# Mutations in a nanobody designed against an NttA domain protein

The target is a protein from Pseudomonadota annotated as containing a T2SS substrate NttA domain; the sequence used may be only one domain of it. The site is a largely helical surface offering aromatic and aliphatic side chains, small residues and several basic groups. The binder is a 121-residue nanobody (VHH). All structures and binding effects described here are computed predictions, not experimental findings.

Target sequence: MNVFNFGRMAGCLFLTVSIPAMANEVSREDWMNGMATALPAYFCKSDQYFRQCFNVTQIECEEMALSTTRICLAQNKNKLPAKLAMPDDGRQWGTVIGRCAGSAYGVSLHKKAVNSSKCNNADNWK

Starting nanobody: QVQLQESGGGLVQPGGSLRLSCAASGRISSIFAISWFRQAPGKEREFVAVASLVVPLTFYADSVQGRFTVSRDDAKNTVYLQMNSLKPEDTAVYYCAIDDFGGFGPPTRYWGQGTQVTVSA

Structure prediction before any mutation:
């Protein structure tokens, strides 16, 4: 199973690792490393807001998303529990980091934002 | 509903300084960024600065880089624009704007009413 969740992320990621009932925890360090990989990959999927609504290449999207994800993880490290109880902690903290990283992405790329009816309508983006 | 109040504008000689304030009221728990824009008579509104409220990222227009500084006071829900080495070209109405990110999509932007800055010889 993917160890992070976005609250409204459609099509919950089923990249599952079967977790034994007694081992349903992930260390903060492992969770943060997983998030640094998973969040940029999610943001920069071809159908996602951060890929479609900024004048960036795939590589530029991934580099910016990784940069902002790392900043947000570092800033929240001391607030994260030492061990995360999956899936609930992953969903909660994935939302916190994702909103932080997404807003920082938009600030960093403000000159490249696409101004279109699709991009400006929140209903088009889950 | 979020309301924005700019203050600190006025008349100043070239080379002088002013500090603009942008105080937010109402529900601000979802505000992720604050921006400054300006509009001179007969010109389009132009970007001045943007600061993230969640991480230490701030960006400036080339024309003000090194002269203007954004800062904030979280206890007062207030963002400042310190303007140094002012030039006649800086004469404009200055607006603050707040971006509310409600999810993983486009922000909602709220605008202040503006404050006049006049730099005259």
């Amino acid at each position: 199973m993917n160890v992070f969740n976005f609250g409204r992320m459609a099509g919950c990621l089923f990249l599952t690792v079967s977790i034994p009932a007694m081992a349903n925890e992930v260390s903060r360090e492992d969770w943060m490393n997983g998030m640094a990989t998973a969040l940029p990959a999610y943001f920069c999927k071809s159908d996602q807001y951060f890929r479609q609504c900024f004048n960036v290449t795939q590589i530029e999207c991934e580099e910016m998303a990784l940069s902002t994800t790392r900043i947000c993880l570092a800033q929240n490290k001391n607030k994260l529990p030492a061990k995360l109880a999956m899936p609930d902690d992953g969903r909660q903290w994935g939302t916190v980091i994702g909103r932080c990283a997404g807003s920082a992405y938009g600030v960093s790329l403000h000159k490249k934002a696409v101004n279109s009816s699709k991009c400006n309508n929140a209903d088009n983006w889950k | 509903q979020v309301q924005l109040q700019e203050s600190g504008g006025g008349l100043v000689q070239p080379g002088g300084s002013l500090r603009l304030s942008c105080a937010a009221s109402g529900r601000i728990s979802s505000i992720f960024a604050i921006s400054w824009f300006r509009q001179a008579p007969g010109k389009e509104r132009e970007f001045v600065a943007v600061a993230s409220l969640v991480v230490p990222l701030t960006f400036y227009a080339d024309s003000v880089q090194g002269r203007f500084t954004v800062s904030r006071d979280d206890a007062k829900n207030t963002v400042y624009l310190q303007m140094n080495s002012l030039k006649p070209e800086d004469t404009a109405v200055y607006y603050c704007a707040i971006d509310d990110f409600g999810g993983f999509g486009p922000p909602t932007r709220y605008w202040g009413q503006g404050t006049q800055v006049t730099v005259s010889a």

Numbering is sequential along each chain, rather than by an antibody scheme. Initially, CDR2 lies against target Ile71, Gln75 and the helical stretch from Cys100 to His110. CDR1 and CDR3 meet target Arg99 and Ser103, and CDR3 also reaches an aromatic region that includes Phe43, Tyr49, Phe50 and Trp125. All mutations are in the binder, and each mutant is compared with the parent, meaning the best design so far.

## L57Y+F101T+F104L

Leu57 in CDR2 contacts target Ala104. In CDR3, Phe101 makes a backbone hydrogen bond to target Arg99 and touches Ser103, while Phe104 meets target Phe6, Phe43, Phe50 and Gly98. Applied to this binder, L57Y+F101T+F104L is predicted to be detrimental to binding.

The pose shifts. Tyr57 adds target Ile71, but Thr101 only grazes Arg99 and Leu104 retains only Phe6. Lost CDR3 packing may be responsible, although no mutation is isolated.

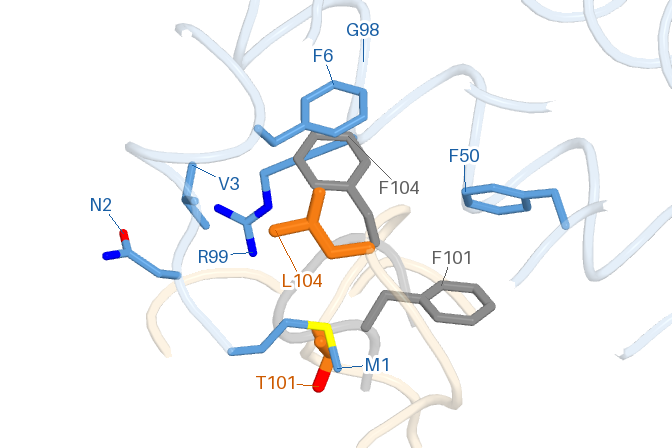
F104L and F101T near target Phe6, Phe50 and Arg99, with old side chains gray, new ones orange and target residues blue. These views use one predicted model apiece and draw its polar contacts as dashes; some don't hold up in repeat predictions, and the text doesn't count them.

## I31A+V54S

Ile31 in CDR1 has no persistent target contact. Val54 in CDR2 rests on target Cys100 and makes a backbone hydrogen bond to Gln75. The I31A+V54S change is predicted to be roughly neutral for binding.

Ser54 keeps target Cys100 but loses the bond to Gln75, while the Ala31 backbone gains one to target Ser103. These effects may offset each other. The parent is retained.

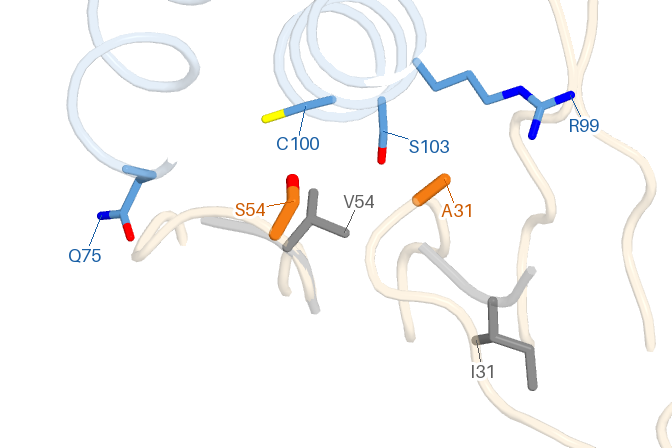
V54S and I31A near target Gln75, Arg99, Cys100 and Ser103.

## F59L+P106L

Phe59 in CDR2 covers target Val107, Ser108 and His110. Pro106 in CDR3 sits among target Tyr49, Cys119, Asn120, Ala122 and Trp125. If F59L+P106L is made, binding is expected to be far poorer.

The mutant cannot be placed reliably on the target. Leucine offers neither the flat face of phenylalanine nor the backbone constraint of proline, and either loss could matter.

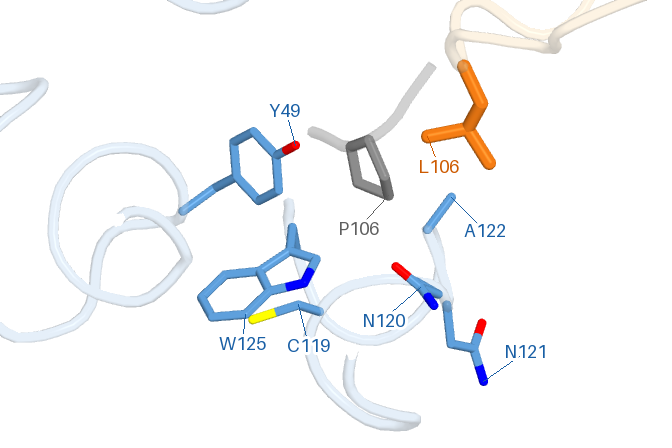
P106L, overlaid on the parent's pose, near target Tyr49, Asn120, Ala122 and Trp125.

## V54F

This mutation enlarges Val54, the CDR2 residue beside target Gln75 and Cys100. The V54F mutant shows greatly reduced binding in the prediction.

Phe54 preserves both interactions and adds target Asn76, so the contacts do not explain the decline. An aromatic ring may be too bulky for this partly polar spot.

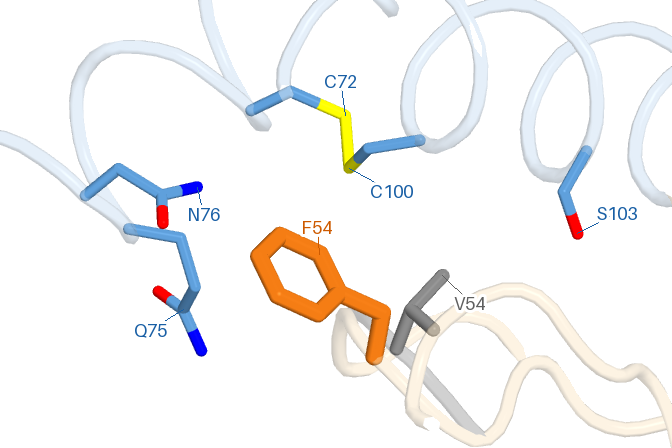
V54F near target Gln75, Asn76 and Cys100.

## V54L+F104I+P106N

These mutations replace Val54, next to target Cys100, together with Phe104 and Pro106, which engage the target's aromatic region. The mutant's predicted affinity decreases sharply.

No dependable pose emerges. As with P106L, removing the proline may disturb the CDR3 loop, but the other mutations could equally contribute.

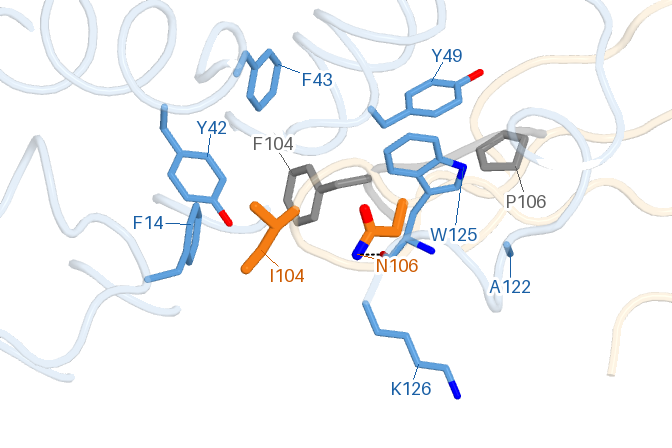
F104I and P106N near target Tyr42, Phe43, Tyr49 and Trp125.

## P56F+G105S

Pro56 in CDR2 lightly touches target Ile71 and Gln75, and Gly105 in CDR3 brushes target Tyr49 and Trp125. The P56F+G105S mutant is modelled as binding the target less well.

Phe56 finds no lasting partner, and Ser105 makes only marginal contacts, now including target Phe50 and Ala122. Proline and glycine have unusual backbone preferences, so altered loop shape is a plausible cause.

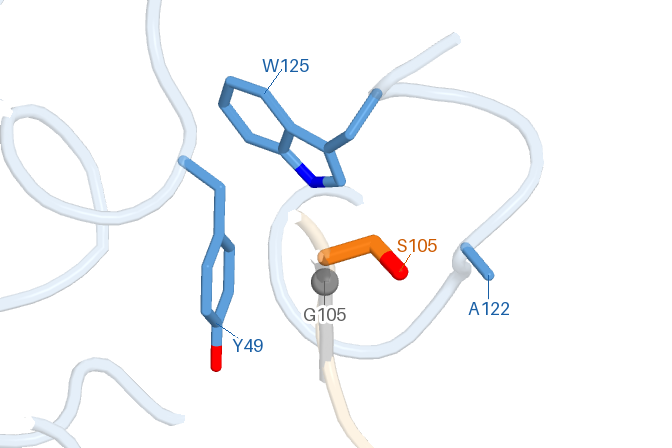
G105S near target Tyr49, Ala122 and Trp125.

## S52Y

Ser52 in CDR2 is in marginal contact with target Val107. Introducing S52Y is predicted to be highly detrimental to binding.

The mutant has no reliable bound pose. Position 52 faces the target helix at close range, probably leaving too little room for tyrosine.

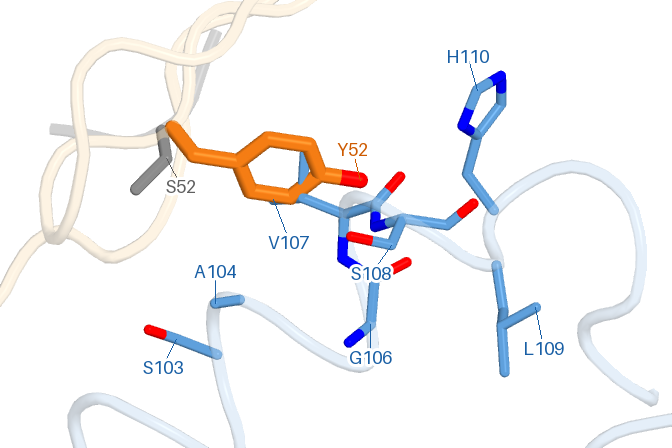
S52Y, overlaid on the parent's pose, near target Ser103, Ala104 and Val107.

## S30D+I31A+G102R

Ser30 in CDR1 and Gly102 in CDR3 each graze target Arg99, whereas Ile31 has no stable partner. The S30D+I31A+G102R change helps predicted binding, and this mutant becomes the parent.

In a shifted pose, Asp30 contacts target Cys100 and makes a backbone hydrogen bond to Ser103. Ala31 rests against target Arg99, which Arg102 only skims. Binder Ser52, Val54 and Leu57 gain target Val107, Ala104 and Ser108, respectively, while binder Phe32 and Val50 lose some packing. The binder may sit better along the helix, but credit belongs to the mutations as a set.

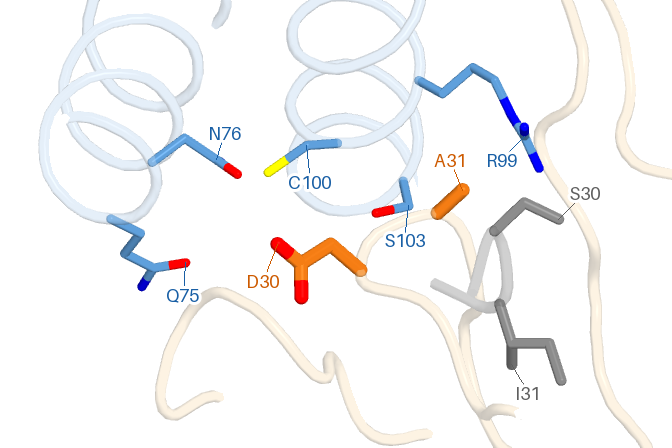
S30D and I31A near target Arg99, Cys100 and Ser103, with the previous binder overlaid on the new pose.

## F32Y+T58A

Phe32 in CDR1 now only brushes target Arg99 and Ser103, and Thr58 in CDR2 has no sustained contact. With F32Y+T58A, predicted binding is comparable to that of the parent.

Tyr32 keeps the same light contacts and Ala58 makes none, although binder Phe104 gains target Lys126. Both positions appear peripheral, and neither mutation is kept.

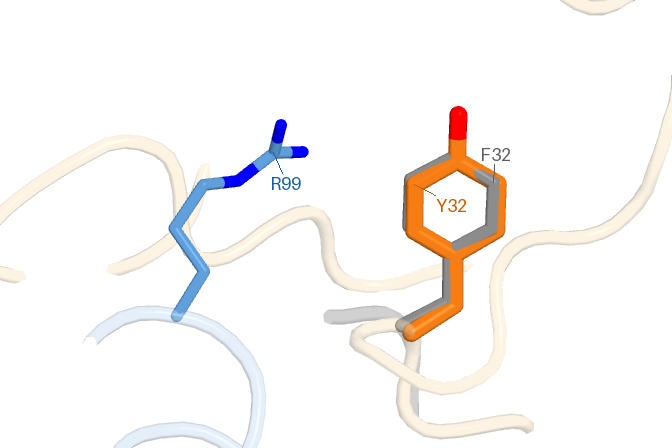
F32Y near target Arg99.

## R109Q

Arg109 in CDR3 does not consistently touch the target. The R109Q mutant shows much weaker modelled binding.

Gln109 likewise makes no steady contact, and binder Phe104 loses target Leu39. This hardly accounts for so large an effect. The arginine may support the loop's conformation or contribute through its charge.

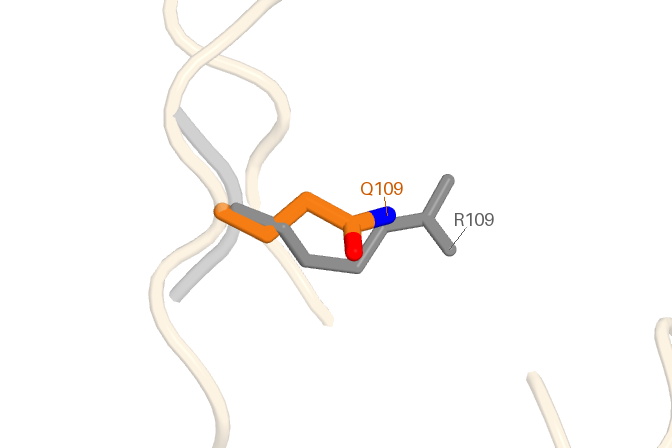
R109Q, with no target residue close enough to be drawn.

## A33Y

Ala33 in CDR1 lies just within reach of target Val107. The A33Y mutant's computed affinity decreases steeply.

Tyr33 presses against target Val107, while binder Phe101 exchanges target Gly106 for Phe50. The larger side chain may crowd the interface and displace CDR3, outweighing its own added contact.

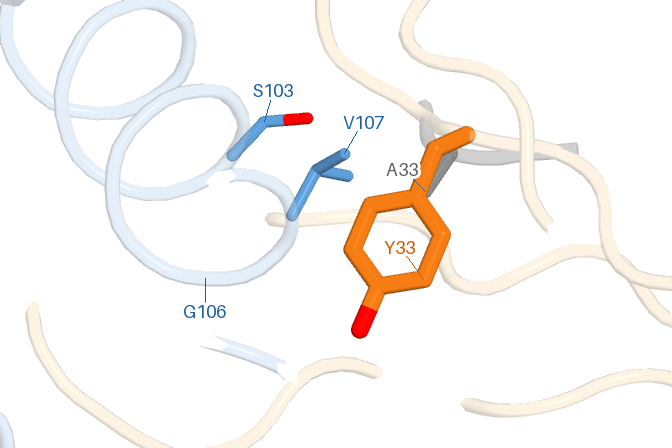
A33Y near target Ser103, Gly106 and Val107.

## F104V+T108R

In the parent, Phe104 contacts target Leu39, Tyr42, Phe43, Phe50 and Gly98. Thr108, also in CDR3, has no regular partner. The F104V+T108R mutant is predicted to bind the target better and becomes the parent.

Val104 leaves the hydrophobic cluster for target Lys126, and binder Pro106 gains target Asn121. Arg108 makes no steady contact. A compact residue at 104 might let the loop settle against the target's C-terminal segment, but this comparison cannot separate the two mutations.

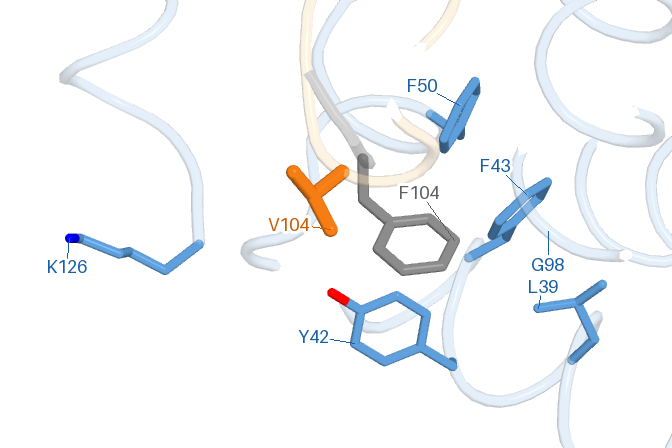
F104V near target Tyr42, Phe43, Phe50 and Lys126.

## F32Y

Here a hydroxyl group is added to Phe32, which still grazes target Arg99 and Ser103. Applied alone, F32Y is predicted to be about neutral for binding.

Tyr32 makes the same faint contacts, suggesting that the hydroxyl is tolerated but finds no useful partner. The parent keeps Phe32.

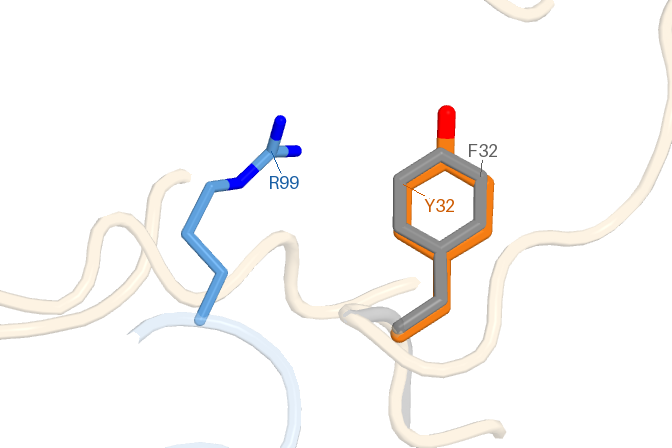
F32Y beside target Arg99.

## F32Y+V104F

F32Y, at the edge of target Arg99 and Ser103, is combined with reversion of Val104, which contacts target Lys126. The F32Y+V104F change hurts predicted binding.

Tyr32 behaves as before. Phe104 meets target Val3, Phe4, Tyr42 and Phe43, and binder Pro106 loses target Asn121. Since F32Y alone is neutral, V104F is the likely cause. The ring may draw the loop away from the target's C-terminal segment, despite touching more hydrophobic residues.

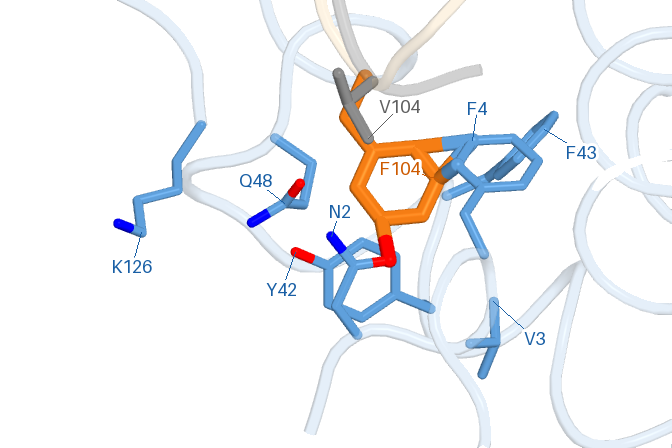
V104F near target Val3, Phe4, Tyr42, Phe43 and Lys126.

## F32Y+A33I+D99S

Phe32 lightly contacts target Arg99 and Ser103, Ala33 skims target Val107, and binder Asp99 in CDR3 has no persistent partner on the target. If F32Y+A33I+D99S is made, binding is expected to be much poorer.

Ile33 contacts target Ser103 and Val107, while Tyr32 and Ser99 make no steady contact. Binder Asp30 loses target Cys100 and Ser103, and binder Ser52 loses Val107, although other contacts form. Crowding at position 33 would agree with A33Y, but D99S may also be responsible.

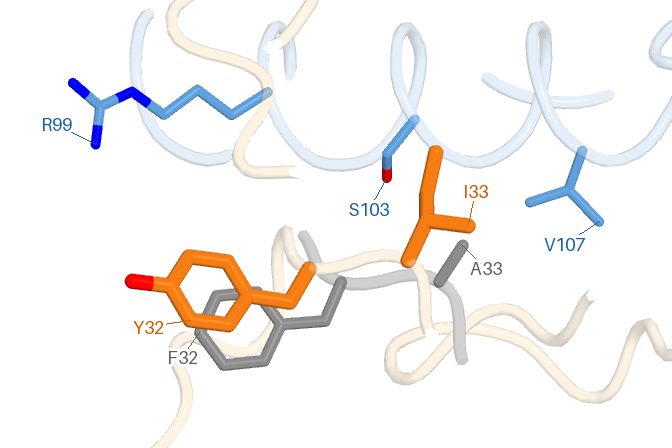
A33I and F32Y near target Arg99, Ser103 and Val107.

## A31F

Ala31 in CDR1 rests against target Arg99. The A31F mutant shows essentially unchanged binding in the prediction and is not carried forward.

Phe31 has no stable contact, and binder Asp30 and Ser52 lose their packing, along with the Asp30 hydrogen bond. In exchange, binder Phe32 regains target Arg99 and Ser103, and binder Val50 regains Val107. CDR1 seems able to adopt alternative arrangements of similar value.

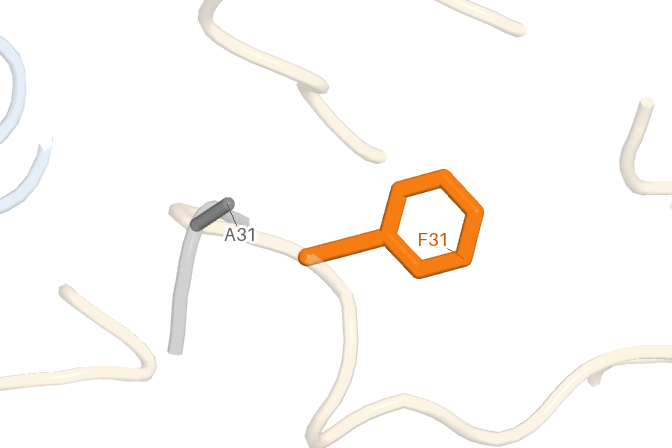
A31F, with the previous binder overlaid on the new pose and no target residue close enough to be drawn.

## F32Y+V54S+V104F

In the parent, Phe32 brushes target Arg99 and Ser103, and Val104 contacts target Lys126. Val54 bonds through its backbone to target Gln75 and touches Cys100 and Ala104. The triple mutant's predicted affinity decreases greatly.

Phe104 returns to the cluster around target Phe43, Tyr32 grazes only Ser103, and Ser54 retains only Cys100. Binder Asp30 and Leu57 also lose contacts, while binder Ala31, Val50 and Val55 gain some. The decline exceeds that of F32Y+V104F, suggesting that V54S is costly here, although it was tolerated alongside I31A in the starting design.

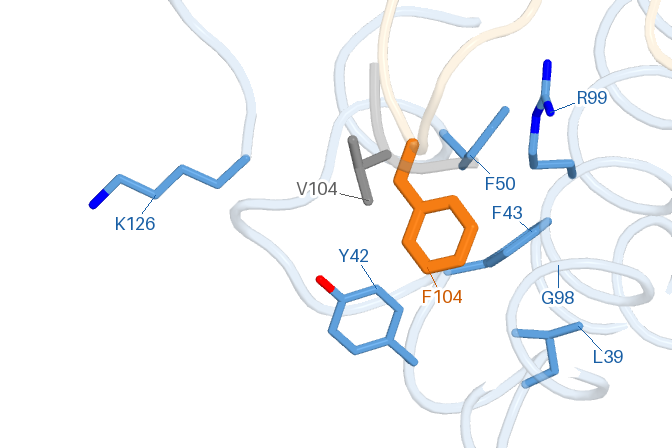
V104F near target Leu39, Tyr42, Phe43, Phe50 and Lys126.

## L53T

Leu53 in CDR2 makes no sustained contact with the target. The L53T mutant is predicted to bind better and becomes the parent.

Thr53 comes into light contact with target Ser103, which explains little by itself. A smaller, polar, β-branched residue may suit the neighboring serine or help shape CDR2.

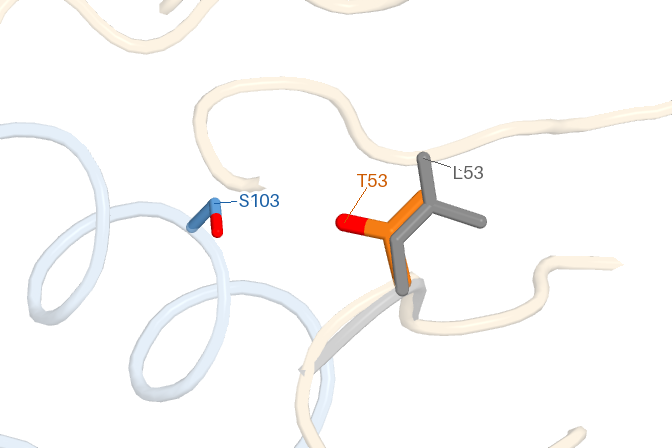
L53T near target Ser103.

## What the target wants from a binder

The best design carries S30D+I31A+L53T+G102R+F104V+T108R. Its predicted binding is far better than that of the starting nanobody, and its interface is modelled with confidence.

Final nanobody: QVQLQESGGGLVQPGGSLRLSCAASGRISDAFAISWFRQAPGKEREFVAVASTVVPLTFYADSVQGRFTVSRDDAKNTVYLQMNSLKPEDTAVYYCAIDDFRGVGPPRRYWGQGTQVTVSA

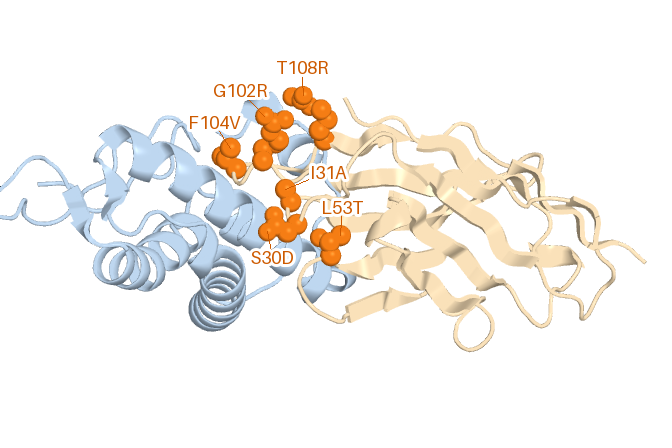
The final complex, with the target pale blue, the binder pale orange and side chains that differ from the start as orange spheres.

The predictions favor a close, largely hydrophobic fit along the target helix from Arg99 to Lys111. Binder Phe47, Val50 and Phe59 gather around target His110, with the latter two also covering Val107. Binder Phe101 lies over target Gly102, Ser103 and Gly106 and bonds through its backbone to Arg99. In CDR2, the preferred residues are a small serine at 52, threonine at 53, and valine at 54 against target Gln75, Cys100 and Ala104.

Around target Arg99, binder Asp100 forms a salt bridge, Ala31 provides packing, and Asp30 engages the adjacent Cys100 and Ser103. Binder Arg102 and Arg27 remain near the like charges of target Arg99 and Lys79, so not every pairing is necessarily ideal. At the target's C-terminal segment, the models favor a compact binder Val104 against Trp125 and Lys126, with binder Pro106 between Tyr49, Asn121 and Trp125.

The predictions argue against large aromatic residues at binder positions 33, 52, 54 and 104, even where they add contacts. They also favor keeping binder Arg109, despite its lack of a direct partner. Support for binder Pro56, Phe59, Phe101, Gly105 and Pro106 is less direct, because each was replaced only in combination with other mutations.